Nanobody variants against a bacterial triosephosphate isomerase

The starting design is a nanobody modelled on a bacterial triosephosphate isomerase, whose sequence here may cover only part of the enzyme. Every structure and binding effect described is a computational prediction, not a measurement.

Target: MARRPLVMGNWKLNGSKAFTKELIEGLKAELANVNGCDVAIAPPVMYLAEAETALVGSKIVLGAQNVDVNVKGAFTGDISTEMLKDFGAKYIIIGHSERRTYHKESDEFIAKKFAALKKQV

Starting binder: QVQLVETGGGLVQAGGSLRLSCAASGRGAGRSVMAWFRQAPGTEREFVALITRDGLTVYADSVKGRFVISRDNDKNMAYLQMNSLKSEDTAIYYCGADLYDGDDFIVPLDEFDYWGQGTQVTVSS

Predicted starting complex, target first:
Amino acid sequence: MARRPLVMGNWKLNGSKAFTKELIEGLKAELANVNGCDVAIAPPVMYLAEAETALVGSKIVLGAQNVDVNVKGAFTGDISTEMLKDFGAKYIIIGHSERRTYHKESDEFIAKKFAALKKQV
Amino acid sequence: QVQLVETGGGLVQAGGSLRLSCAASGRGAGRSVMAWFRQAPGTEREFVALITRDGLTVYADSVKGRFVISRDNDKNMAYLQMNSLKSEDTAIYYCGADLYDGDDFIVPLDEFDYWGQGTQVTVSS
């Protein structure tokens, strides 16, 4: 048992303010008695703040769908690990096949994301 | 639950070499991404090198060309060969591992899945 099982709901490229509210309210109600695993959701970055707020008081953990390797500076549009942490993310999805395919993320780039995340441990 | 034990640290003269080993044991150890980090007194922990199960490696710029990470998947061992050592390489070296099982990594932000206790490397001038 060293780690509890984790089930993560990856929203991929889906979501809205209304979906965020409705899904999280429903999950809090349906998962109130679940004890056999940890549950996380990974909304698009646009909804992390709203999801964090809606998850207050629940066991449901917040994750993010992506992260960039750079910490700060002239990287317009990048999302750093510190930004995701600031918004309550506890897990990050790295190396998803859709990012390898559609964003041309190489194995080396994916390993650099992994390394960047582990610098903050 | 995976346990990590680092060995091979010690005192070495500048320009010398050391080889660090990290033994991973326990269920799931063979499906890990393994990494070395280091921490000198008064500094933040610094990434050194990473190796995937399939042998892809990543190095910090400060060690590239001098350090070589490798692994033996049959023994669940990771190695860090450190050559041309400098005084600034003095640190406690930590082995870390995260389990990988599938198309994507679900990586915890605030912790490794597993850490070793560290081994001291001291490079004298």

Numbering runs sequentially along each chain, not by an antibody scheme. The binder's CDR3 loop lies along a target strand, with binder F105, V107 and L109 making backbone hydrogen bonds to target I94, I92 and K90. Binder V33, F37, F47, L50, L56 and V58 cover the target helix running from D107 through K118. Binder D98, D110 and D113 form salt bridges with target K118, K85 and R3, respectively. This design is the first baseline, the best design so far against which a variant is compared.

1. The predicted effect of D98R on binding is negative. In the baseline, D98 in CDR3 rests against target F114 and pairs with K118. The variant has no reliable pose, but replacing an acid with a positive side chain beside a lysine plausibly turns attraction into repulsion. D98 stays.

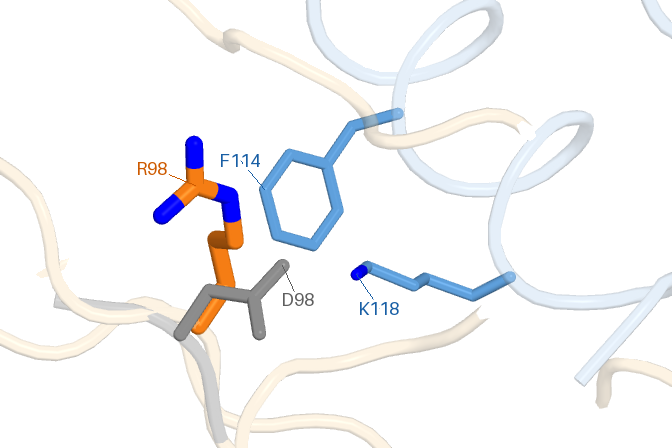
D98R laid onto the baseline pose near target F114 and K118, with the old side chain gray, the new one orange and target residues blue. Dashes in these pictures mark polar contacts in a single prediction; the description keeps to bonds found in a majority of the models.

2. L56N with D113S is predicted to strengthen binding to the target. In CDR2, L56 touches target D107 and E108, whereas N56 touches only D107. In CDR3, S113 gives up the salt bridge to target R3 and finds no stable partner. Binder T52 and V58 gain contacts with target A111 and A115, respectively. A polar amide may suit the acidic end of the helix better than leucine, but neither change is tested alone. Both enter the baseline.

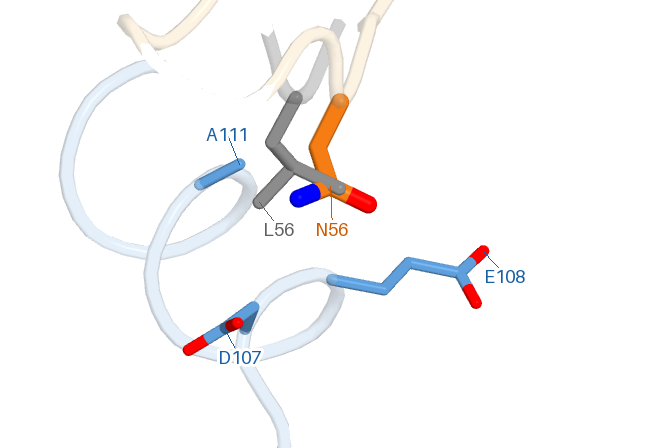
L56N with target D107, E108 and A111.

3. Predicted consequence of L50Y with F105L: binding roughly preserved. In CDR2, Y50 keeps target F114 and trades A115 for A111. In CDR3, L105 retains the backbone bond to target I94 and the packing against I94 and F114, suggesting that these contacts do not require a ring. Elsewhere, binder E44 pairs with target K119 and binder N56 bonds to target D107, while binder T52 and V58 lose some helix contact. Neither change is kept.

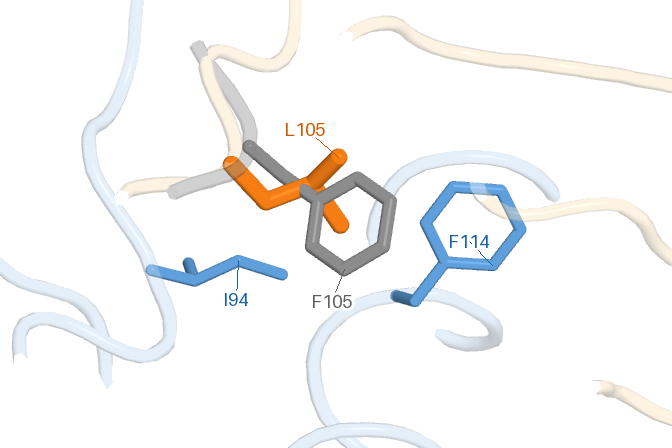
F105L with target I94 and F114.

4. Variant I106D has lower predicted affinity than the baseline. I106 in CDR3 lies against the target's strand residues M8 and Y91. D106 keeps M8, loses Y91, and picks up L6 and a backbone hydrogen bond to R3. The likely cost is placing a charge on a hydrophobic surface, which the new bond does not seem to repay. I106 stays.

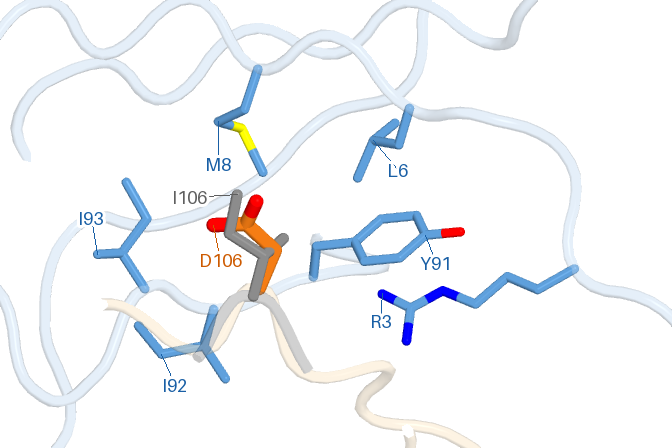
I106D with target R3, L6, M8 and Y91 to I93.

5. For the D110L variant, predicted affinity falls relative to the baseline. D110 in CDR3, paired with target K85 at the start, pairs with K90 in the current baseline. The variant cannot be placed with confidence, but leucine can form neither salt bridge, which may account for the loss. D110 stays.

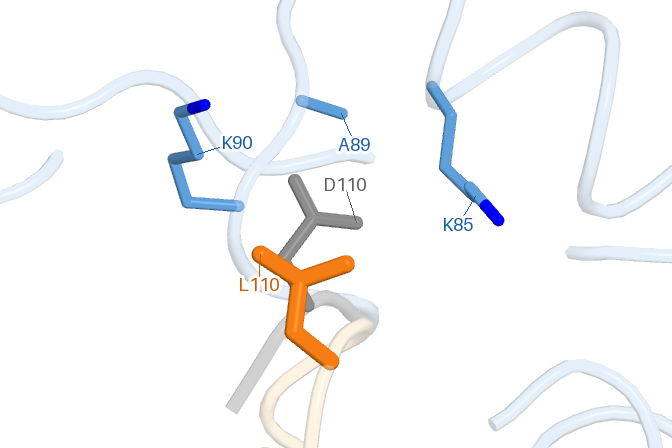
D110L with target K85, A89 and K90.

6. V58T with P108Y gives a large predicted loss of affinity. In the baseline, V58 in CDR2 covers target A111, K112 and A115, and P108 in CDR3 sits against target Y91. No dependable pose emerges for the variant. Threonine adds polarity to a largely nonpolar contact, and tyrosine replaces a rigid proline with a bulky ring, so either could be responsible. Both are dropped.

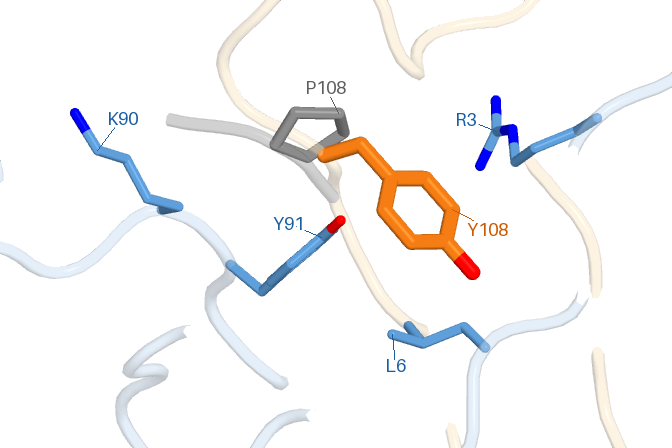
P108Y with target R3, L6, K90 and Y91.

7. The computed effect of D104Y on binding is about neutral. Tyrosine at this CDR3 position contacts target I93 and H96, as aspartate does, and binder D98 regains contact with target F114. The site appears to accept a larger, uncharged side chain without rewarding it. The baseline stands.

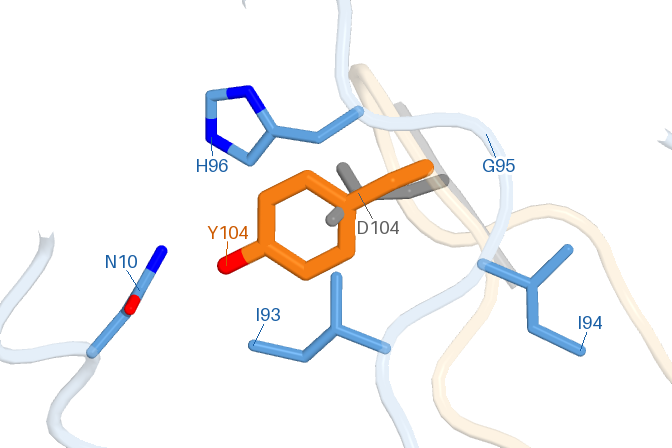
D104Y with target N10 and I93 to H96.

8. S113G leaves predicted binding essentially unchanged. S113 in CDR3 has no consistent target contact, and G113 only grazes target R3. The serine side chain probably contributes little to the interface, so removing it costs little. S113 stays.

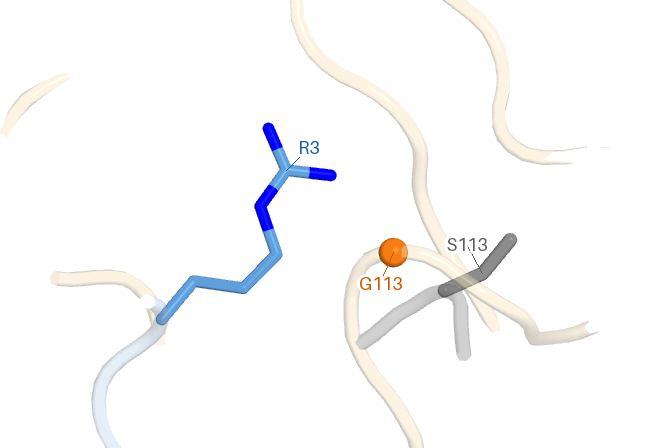
S113G near target R3, with the old binder laid onto the new pose.

9. Expected consequence of D101P: binding about the same. D101 in CDR3 forms a salt bridge with target R3, while proline makes no lasting contact. Binder framework residues F37 and W115 gain contact with target V121. Either that packing compensates or the salt bridge is worth little. The change is not carried forward.

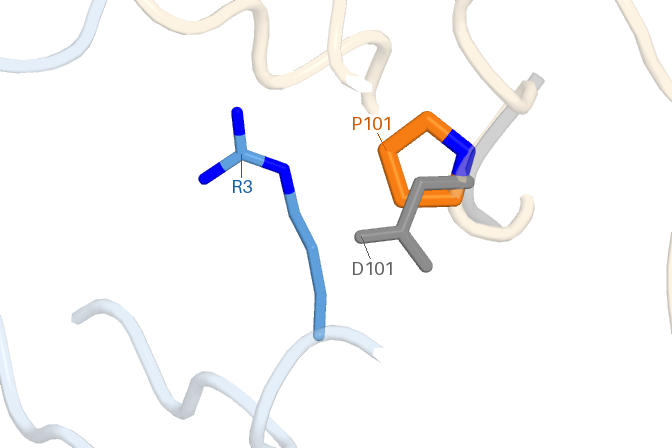
D101P with target R3.

10. Variant D104E shows a large increase in predicted affinity over the baseline. Glutamate keeps the contacts with target I93 and H96. Next door, binder D103 gains a backbone hydrogen bond with target S97. Binder F47 and D98 also gain contacts with target K118 and F114, while binder V58 loses target K112. Since tyrosine brings no gain here, size alone is an unlikely explanation; a longer, flexible acid may let CDR3 settle better along the target. E104 enters the baseline.

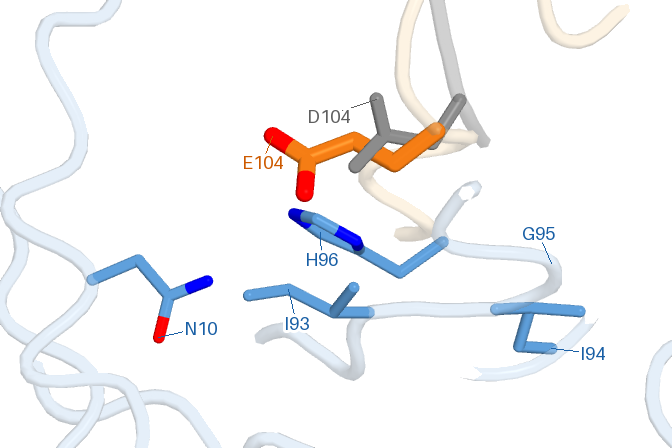
D104E with target N10 and I93 to H96.

11. For the D54R variant, modelled affinity rises. D54 in CDR2 sits against target D107, bringing like charges together. R54 keeps the contact with the charge reversed. No salt bridge appears in this model, so relief of repulsion is the simplest reading. R54 joins the baseline.

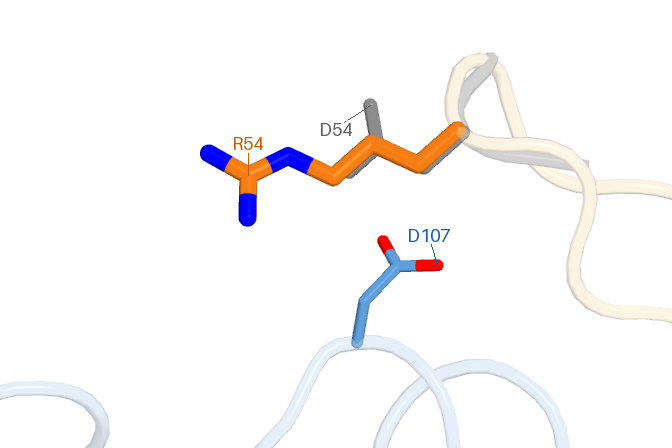
D54R with target D107.

12. V33I with V107I gives a steep predicted loss of affinity. I33 in CDR1 still touches target F114. I107 in CDR3 keeps the backbone bond to target I92 and the packing against I94, F114 and L117. The losses lie elsewhere: binder F47 leaves target K118, and binder Y100 loses its hydrogen bond and packing with target R100. Extra bulk around F114 may displace these other contacts, though neither change can be singled out. Both valines stay.

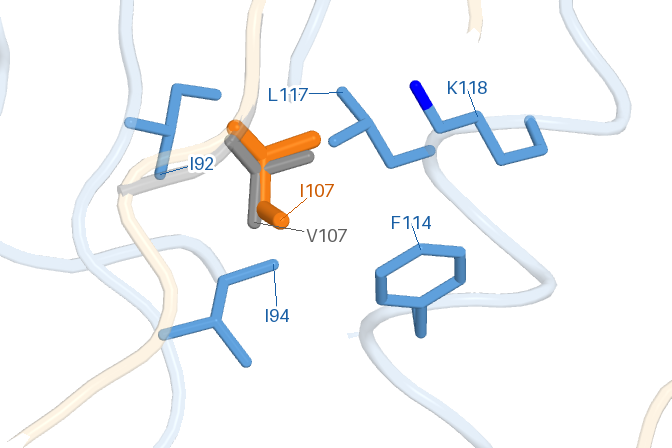
V107I with target I92, I94, F114, L117 and K118.

13. The predicted effect of T52Y with V58I is strongly negative. In the baseline's CDR2, T52 hydrogen-bonds to target D107 and lies against D107 and A111, while V58 covers A111 and A115. The variant yields no trustworthy pose. Both replacements are larger and may crowd a close approach to the helix. Neither is kept.

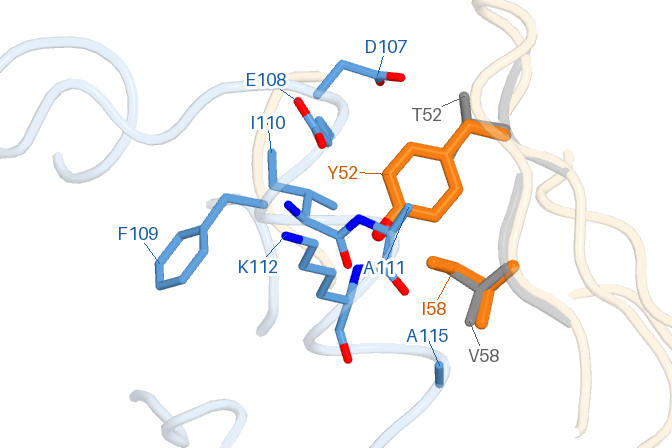
V58I and T52Y laid onto the baseline pose, with target D107 to K112 and A115.

14. T52Y alone is predicted to weaken binding greatly. Y52 still touches target D107 but loses the hydrogen bond to it and the contact with A111, bonding to target R100 instead. Binder V33 loses target F114, binder F47 loses target K118, and binder F37 gives up target V121 while gaining F114 and A115. The ring seems to shift the binder on the helix. This change suffices for a large loss, leaving the effect of V58I alone unknown. T52 stays.

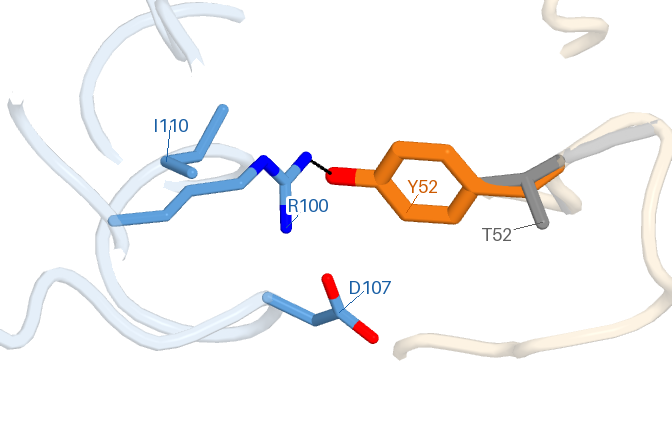
T52Y with target R100, D107 and I110, the old binder laid onto the new pose.

15. Computed consequence of S113F: much weaker binding. S113 only brushes target R3, whereas F113 presses against R3 and Y91. Binder R54 gains a salt bridge with target D107, but binder T52 loses its hold on D107, and binder F47 leaves target K118. With serine and glycine about equivalent here, the ring probably makes its new contacts at the expense of the fit elsewhere. S113 stays.

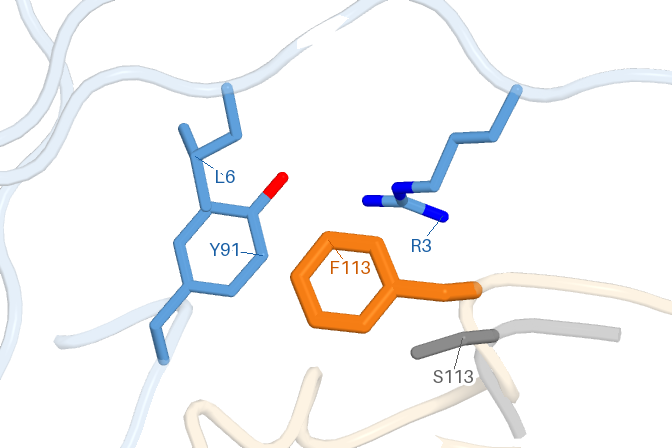
S113F with target R3, L6 and Y91.

16. Variant D103Y has lower predicted affinity than the baseline. D103 in CDR3 holds target S97 through backbone pairing and further hydrogen bonding, which Y103 exchanges for a backbone hydrogen bond to target R100. Binder R54 and V58 gain contacts with target D107 and K112, but binder F47 and L50 lose target K118 and A111, and T52 loses its bond to target D107. The small polar residue likely helps anchor the loop at S97. D103 stays.

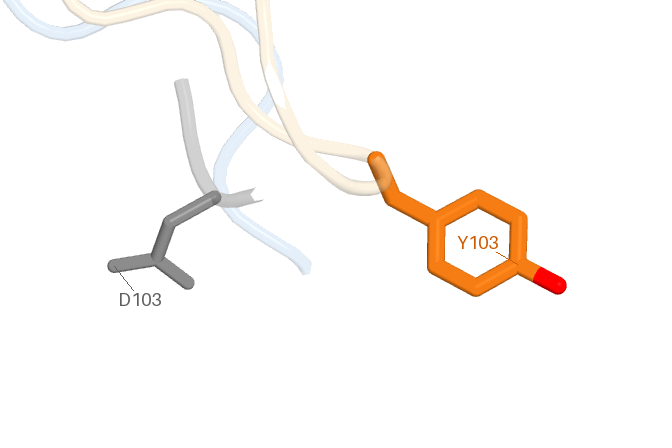
D103Y, with the old binder laid onto the new pose and no target residue close enough to draw.

The best design overall is variant 11, carrying D54R, L56N, D104E and D113S. Its predicted binding is far better than the starting design's, and its interface is modelled with moderate confidence.

Final binder: QVQLVETGGGLVQAGGSLRLSCAASGRGAGRSVMAWFRQAPGTEREFVALITRRGNTVYADSVKGRFVISRDNDKNMAYLQMNSLKSEDTAIYYCGADLYDGDEFIVPLDEFSYWGQGTQVTVSS

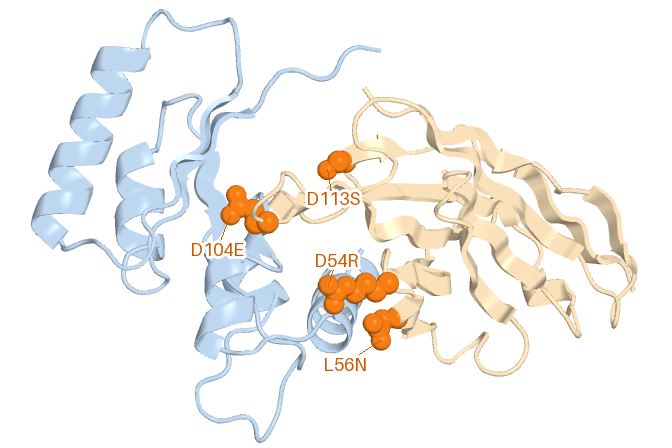
The final complex, with the target pale blue, the binder pale orange and side chains that differ from the start as orange spheres.

The predictions favor a binder whose CDR3 pairs backbone to backbone with target K90, I92, I94 and S97. Binder positions 105 to 109 supply hydrophobic side chains, with leucine apparently tolerated at 105 alongside L50Y. Acids flank this stretch: binder D98 for target K118, D110 for K85 or K90, and D103 for S97. Glutamate at binder position 104 brings the clearest gain and hydrogen-bonds to target H96 in the final model.

Along the target helix, the predictions favor compact binder residues, with V33 and V107 against F114 and T52 and V58 against A111. Near target D107 they favor polar or positive side chains, as in binder R54 and, less certainly, N56. They disfavor like charges facing target D107 or K118, an acid at binder 106, leucine at 110, aromatic rings at 52, 103 or 113, and enlarging 33 and 107 together. Individual salt bridges to target R3 appear dispensable, and added bulk is best avoided where it would unsettle the fit across the strand and helix.